# Fitting a minibinder to the helices and strand of YgiN

This site on the quinol monooxygenase YgiN from Celerinatantimonas poses a mixed chemical problem. Nonpolar side chains lie among acids and bases, on helices beside a strand. A binder has to cover the greasy patches without leaving the polar groups stripped of water and short of partners.

The target sequence: MLLAPNDTIRVIALAHAKEGQRDALKQAFIQIIDKVRQEDGCLGYQFHVDQSDPNQFLMDEIWRDQAALDKHGQTDYFLNLVKTIEPLLAEPLLVRVFSPIY

The starting minibinder, 92 residues long: SALRRRLERLRKNYIAASYLGMLMHRVAEAGRAEELVEELHRARSDEEVERIVRRYARRYLADLDPDDRETATRVFMMHVKYAKRQEARAAQ

Here is the predicted structure of the unmutated complex.
């Protein structure tokens, strides 16, 4: 069970690889996971693959607050990730941001 | 519309400081979000979308290194093209 104080933020990011590009997409995300998990405001960061579509990935993220998420979005390795994965995606990276309500 | 909703989400999300929402955020700060949305809505081809986006990127992302500007531009174009395809499917 994840910790969810009032100010925490849940992010769901879906990345769908072009056919033939799943391994490159996967490795690009894996390369930053340890750095992201070490960010002071990162409370959770877990990478998933869809059970039915091996080209579909999900990052499940939990941030202490909005400032932590904003700081994450400005890190060199996240900016480099976006640059690296852009040509590998079949559709735009979907990012939805949630606040806990219970 | 799907286009309008997606562009508003890009404007509002934490990703405005990253390539994912940077162009839309800066255009909105300049008070020109509605103008951009209307131009993109009227676009009839991927080539017209690209022309519009690159014109706005040239103005509102001028301070970025060329590589970073290209990335932000391409990411934004991908979102626009996707949203327009979703609108076309919904109209069928």
């Amino acid at each position: 069970m994840l910790l969810a104080p009032n100010d925490t933020i849940r992010v769901i990011a879906l990345a769908h690889a072009k056919e033939g590009q799943r391994d490159a997409l996967k490795q690009a995300f894996i390369q930053i996971i340890d750095k992201v998990r070490q960010e002071d405001g990162c409370l959770g960061y877990q990478f998933h693959v869809d059970q039915s579509d091996p080209n579909q990935f999900l990052m499940d993220e939990i941030w202490r607050d909005q400032a932590a998420l904003d700081k994450h979005g400005q890190t060199d390795y996240f900016l480099n990730l976006v640059k690296t994965i852009e040509p590998l995606l079949a559709e735009p990276l979907l990012v939805r941001v949630f606040s806990p309500i219970y | 519309s799907a286009l309008r909703r997606r562009l508003e989400r890009l404007r509002k999300n934490y990703i405005a400081a990253s390539y994912l929402g940077m162009l839309m955020h800066r255009v909105a700060e300049a008070g020109r979000a509605e103008e951009l949305v209307e131009e993109l809505h009227r676009a009839r081809s991927d080539e017209e979308v690209e022309r519009i986006v690159r014109r706005y990127a040239r103005r509102y992302l001028a301070d970025l290194d060329p590589d970073d500007r290209e990335t932000a531009t391409r990411v934004f174009m991908m979102h626009v093209k996707y949203a327009k395809r979703q609108e076309a499917r919904a109209a069928q």

Every structure and binding outcome here is computed, and nothing is measured. Each candidate makes substitutions in the template, the best binder so far, and they carry forward only if predicted binding improves.

## The strand and the binder's loop

Binder R6, in helix 1, only grazes target P92, and loop residue I15 only grazes target V95. Do R6E and I15Y improve complementarity at the interface?

Result: Yes, predicted binding improves, and this becomes the template. E6 forms a salt bridge with target R96, while Y15 rests on target V95 and hydrogen-bonds to its backbone. Either new link could explain the gain.

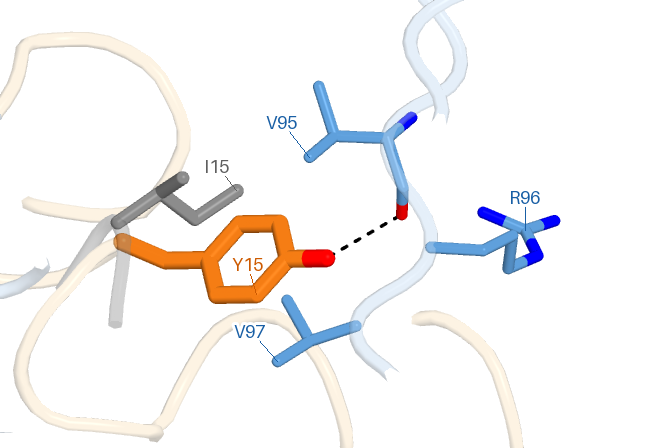
I15Y near target V95, R96 and V97, with the old side chain gray, the new one orange and target residues blue. Only one of the repeated predictions is pictured each time, with dashes for its possible hydrogen bonds; some don't hold up in repeat predictions, and the text doesn't count them.

Y15 now holds target V95, whereas binder V37, in helix 3, has no lasting target contact. Is binding worse or better with Y15I and V37A?

Result: Worse, as modelled. I15 lets go of the strand, and binder Y14 loses its backbone hydrogen bond to target D70. The missing tyrosine is the likelier cause, though V37A could affect the binder's fold.

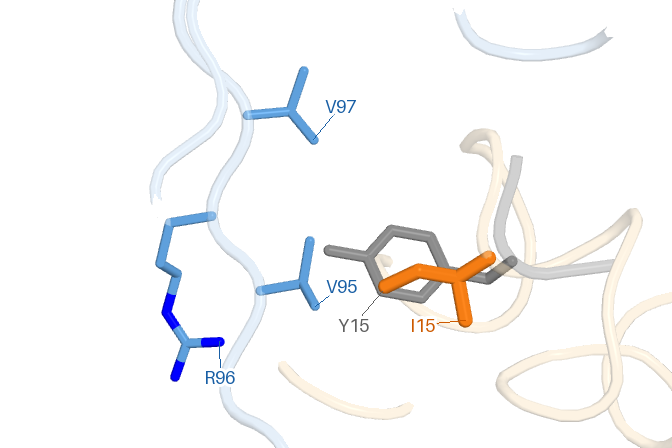
Y15I beside target V95, R96 and V97.

## Charged partners and the nonpolar patch

Binder E6 pairs with target R96, and R74, in helix 5, with target E86. Tighter or looser binding after E6K and R74Y?

Result: Far looser, by prediction, with no reliable bound arrangement. Both substitutions remove a complementary charge, which plausibly explains the loss.

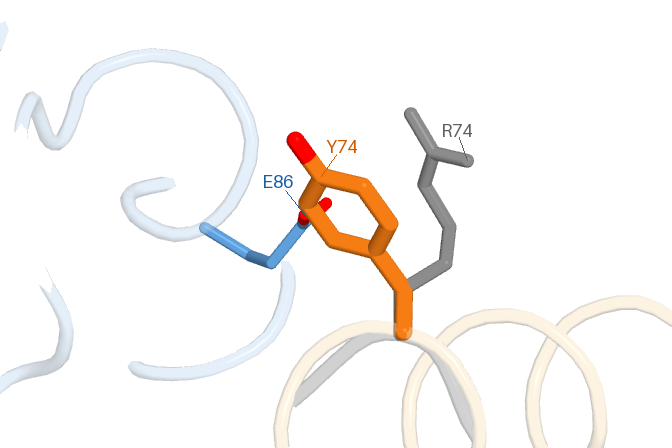
R74Y near target E86, with the candidate overlaid on the template's pose.

Binder A17 touches target Q74, and binder V75 touches target E86. In helix 2, Y19 lies against target L79, V82 and K83, and L20 against target F78 and V82. Does binding survive A17R, Y19F, L20Y and V75I intact?

Result: No, predicted binding weakens. F19 loses target L79, Y20 trades target F78 for L93, and the E6 salt bridge disappears. R17 and I75 keep their partners, but no single culprit can be isolated.

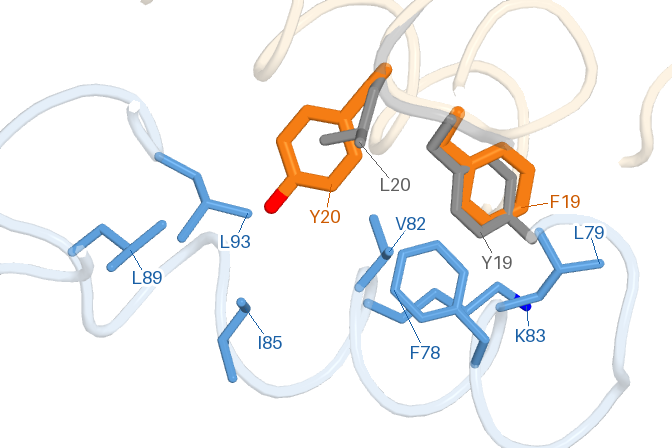
L20Y and Y19F among target F78, L79, V82, K83 and L93.

The template still has A17 on target Q74 and L20 on target F78 and V82, while its M24 and M77 make no stable target contact. Do A17Y, L20Q, M24L and M77I improve the fit?

Result: Yes, computed binding improves, and all four enter the template. Y17 lies against target V95 and hydrogen-bonds to its backbone, while Q20 bonds to the backbone of target L93. Binder N13 gains a hydrogen bond to target Q66, and Y15 now sits on target D70 and Q74. Satisfying backbone groups may outweigh the lost leucine packing.

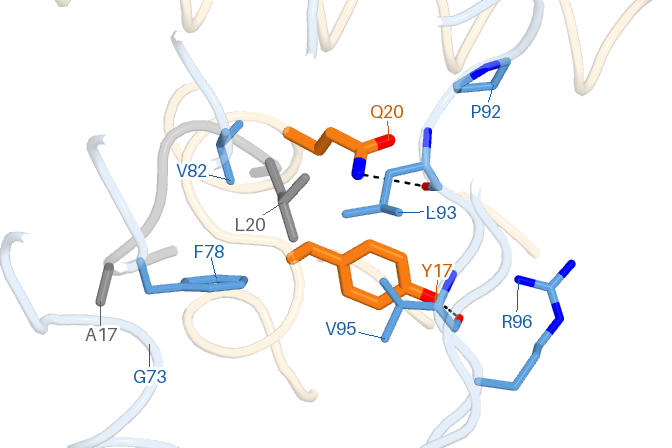
L20Q and A17Y with target F78, V82, L93 and V95.

## Helix 5 and the binder's loop

Binder A16 touches target L69. In helix 5, D67 grazes target K83, T71 leans on it, and Y82 covers target E91, P92 and L94. Is binding worse or better with A16G, D67T, T71V and Y82S?

Result: Much worse, in the prediction. The binder shifts, G16 and T67 lose contact, and S82 retains only target P92, though V71 still meets target K83. Smaller side chains and a floppier loop probably cost support.

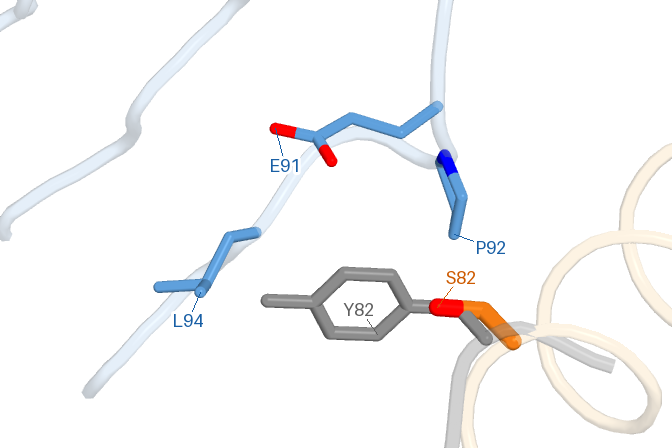
Y82S beside target E91, P92 and L94.

Binder A16 rests on target L69, and binder M78 on target E91 and P92. Tighter or looser after A16Y and M78R?

Result: Looser, as computed. Y16 reaches a largely nonpolar cluster and hydrogen-bonds to target E61, while R78 pairs with target E86 and bonds to nearby backbone. These gains do not explain the decline, though Q20 does lose its bond to target L93.

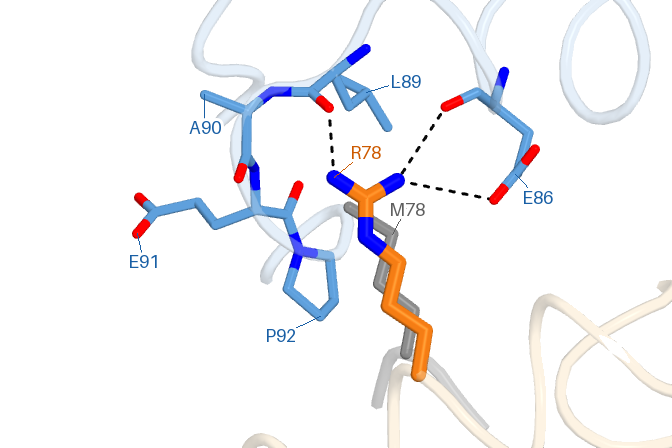
M78R with target E86, L89, A90, E91 and P92.

Binder Y19 covers target L79, V82 and K83, while binder R74 pairs with target E86. Does binding survive Y19R and R74Q intact?

Result: No, predicted binding weakens sharply, and no convincing complex emerges. R19 would bring positive charge near target K83, and neutral glutamine cannot form the salt bridge, so both are suspects.

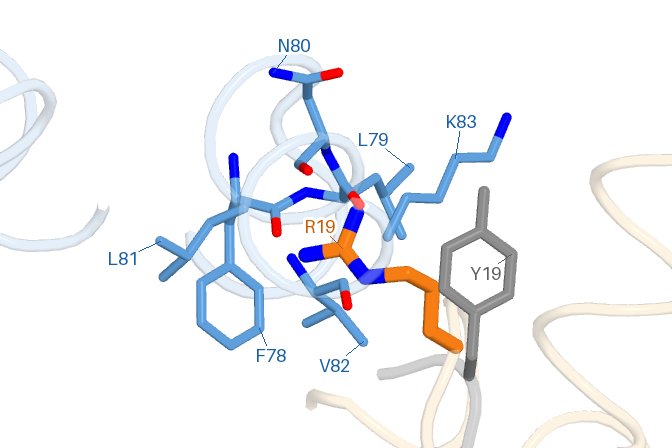
Y19R near target L79, V82 and K83, overlaid on the template's pose.

## Around the target strand

Binder E6 pairs with target R96, and Y15 touches target D70 and Q74. H25 and E29, in helix 2, have no steady target partners. Do E6R, Y15I, H25R and E29A improve complementarity?

Result: No, modelled binding worsens greatly. The binder moves, R6 only brushes target P92 and L93, and I15 settles on target V95 as Y17 loses its backbone bond there. Reversing the charge opposite target R96 probably contributes.

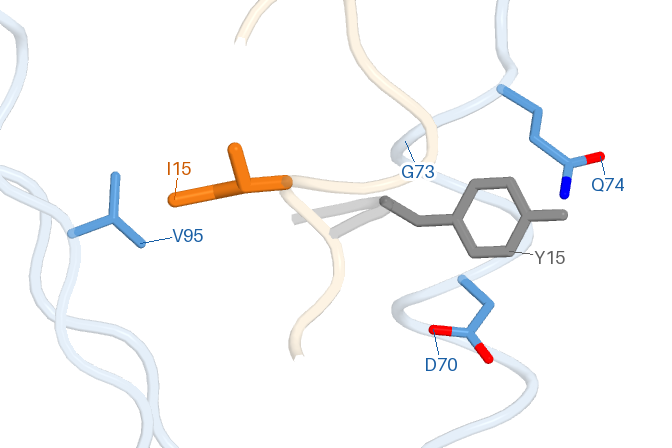
Y15I with target D70, G73, Q74 and V95.

Binder R9 lies against the like-charged target R96, and A16 against target L69. Binder D68 and R74 form salt bridges with target K83 and E86, respectively. Is binding worse or better with R9F, A16F, D68N and R74M?

Result: Far worse, by prediction, with no dependable placement. Any relief from repulsion at position 9 seems outweighed by the lost charge pairs or the bulkier loop.

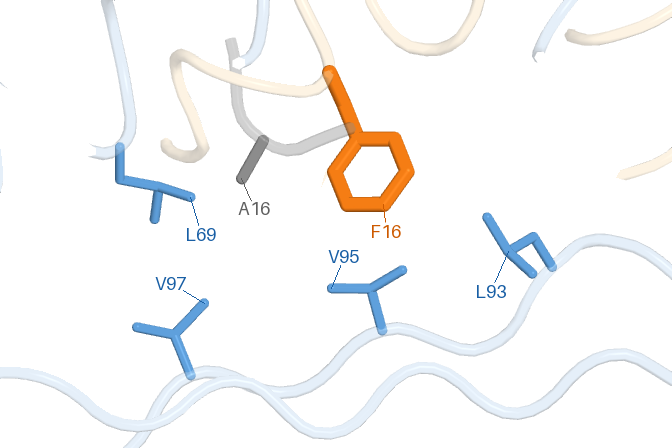
A16F near target L69, L93, V95 and V97.

Binder Y17 bonds to the backbone of target V95, and binder H79 touches target P92. Tighter or looser after Y17P and H79S?

Result: Much looser, as modelled. P17 meets target Q74 instead, S79 scarcely reaches target P92, and N13 loses target Q66 and V97. Proline cannot donate a hydrogen bond and may also distort the loop.

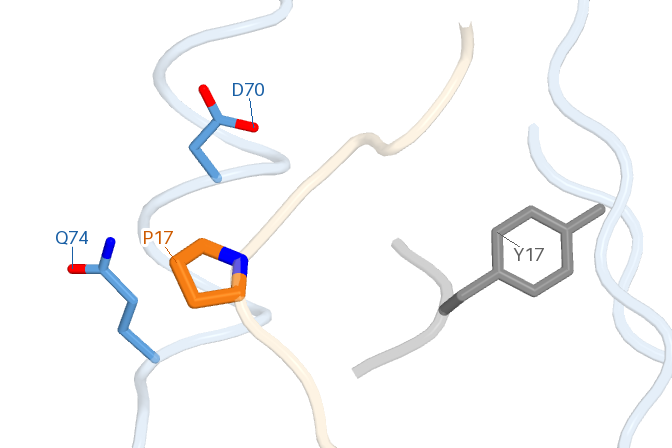
Y17P near target D70 and Q74, with the old binder overlaid on the new pose.

## Along the target's helices

Binder Y15 rests on target D70 and Q74, and binder V75 on target E86. Does binding survive Y15F and V75M intact?

Result: Yes, and it is predicted to improve, making this the template. F15 keeps the same partners, suggesting that the hydroxyl is now dispensable. M75 adds target V82, probably through its longer reach, and Y17 gains a hydrogen bond to target R96.

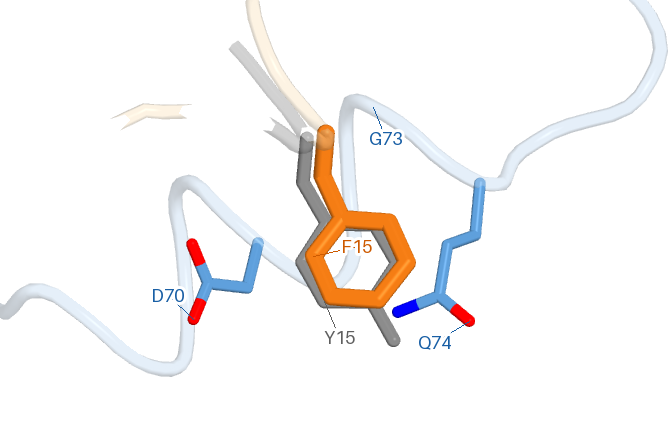
Y15F against target D70, G73 and Q74.

Binder D68 and R74 still pair with target K83 and E86. Do D68E and R74Y improve the fit?

Result: No, computed binding worsens greatly, leaving no trustworthy pose. D68E preserves its charge, so suspicion falls on losing R74, a change shared by every candidate so far that fails to dock convincingly.

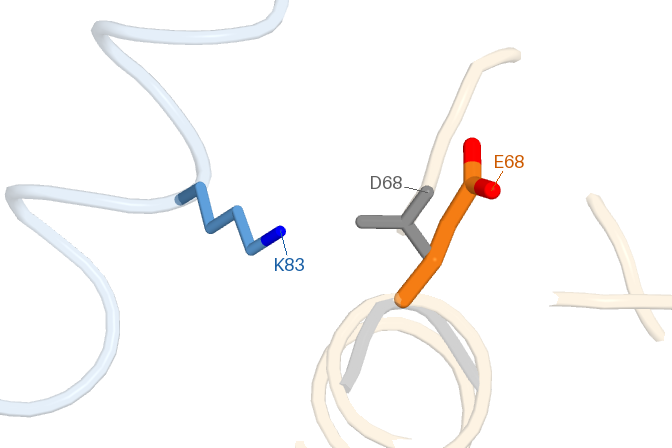
D68E near target K83, overlaid on the template's pose.

Binder R9 neighbours target R96, Y19 covers target L79, V82 and K83, D68 pairs with that lysine, and M75 spans target V82 and E86. Is binding worse or better with R9V, Y19M, D68W and M75N?

Result: Far worse, as predicted. V9 and N75 hardly reach the target, and M19 keeps only target V82. W68 lies on target L79, N80 and K83, apparently too little to repay the lost packing and charge.

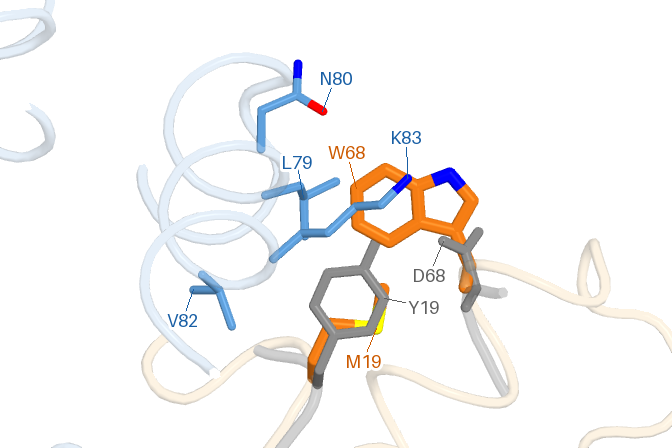
Y19M and D68W with target L79, N80, V82 and K83.

## The target backbone at L93 and V95

Binder F15 touches target D70 and Q74, Y17 bonds to target V95 and R96, Q20 bonds to target L93, and M75 touches target V82 and E86. Tighter or looser after F15Y, Y17A, Q20A and M75I?

Result: Looser, in the prediction. Y15 keeps its partners, but both alanines lose contact and I75 misses target V82. The missing hydrogen bonds and shorter reach are likely causes.

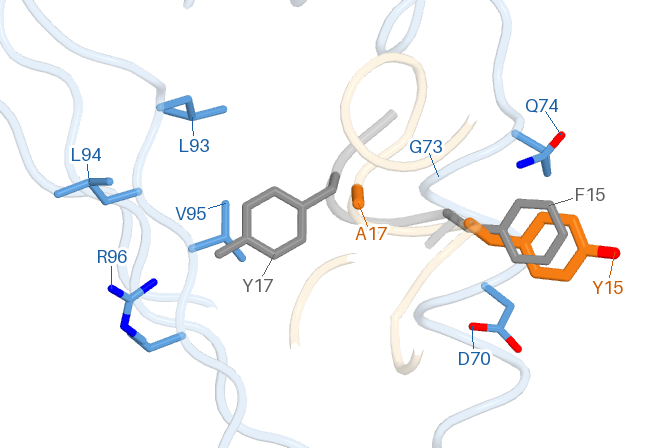
F15Y and Y17A near target D70, Q74, L93, V95 and R96.

The template retains F15 on target D70 and Q74, Y17 and Q20 on the target backbone, and Y82 on target P92 and L94. Does binding survive F15Y, Y17G, Q20K and Y82L intact?

Result: No, it is expected to weaken severely. With no credible pose, the reason is uncertain, but glycine removes the Y17 side chain and may loosen the loop.

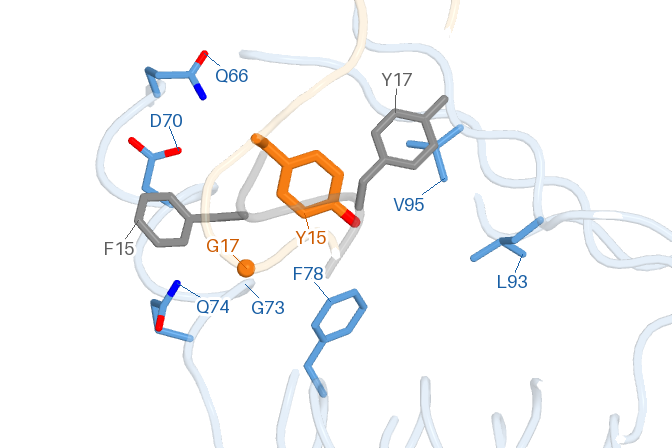
F15Y and Y17G near target D70, Q74, F78, L93 and V95.

## The whole interface

The best design is the candidate that adds Y15F and V75M. Relative to the start it carries R6E, I15F, A17Y, L20Q, M24L, V75M and M77I. It is predicted to bind far better, with a confidently modelled interface.

Its sequence: SALRRELERLRKNYFAYSYQGMLLHRVAEAGRAEELVEELHRARSDEEVERIVRRYARRYLADLDPDDRETATRMFIMHVKYAKRQEARAAQ

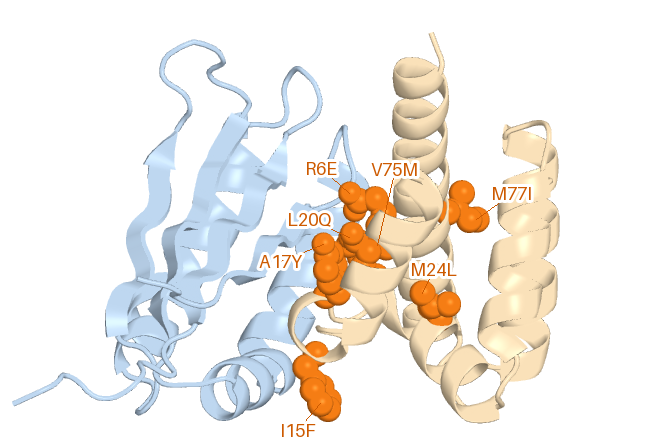
The final complex, with the target pale blue, the binder pale orange and side chains that differ from the start as orange spheres.

The predictions favor an acid at binder position 6, facing target R96, and hydrogen-bonding side chains, Y17 and Q20, that reach the backbone of target V95 and L93. For packing, they favor aromatic rings at binder positions 15, 19 and 82, and a long, flexible methionine at 75. Along helix 5, they favor D68 and R74 opposite target K83 and E86.

They disfavor replacing binder R74, placing a positive charge at position 6, shrinking Y17, or exchanging A16 for glycine or a bulky ring. Every candidate combines substitutions, so each of these single-position preferences remains an inference.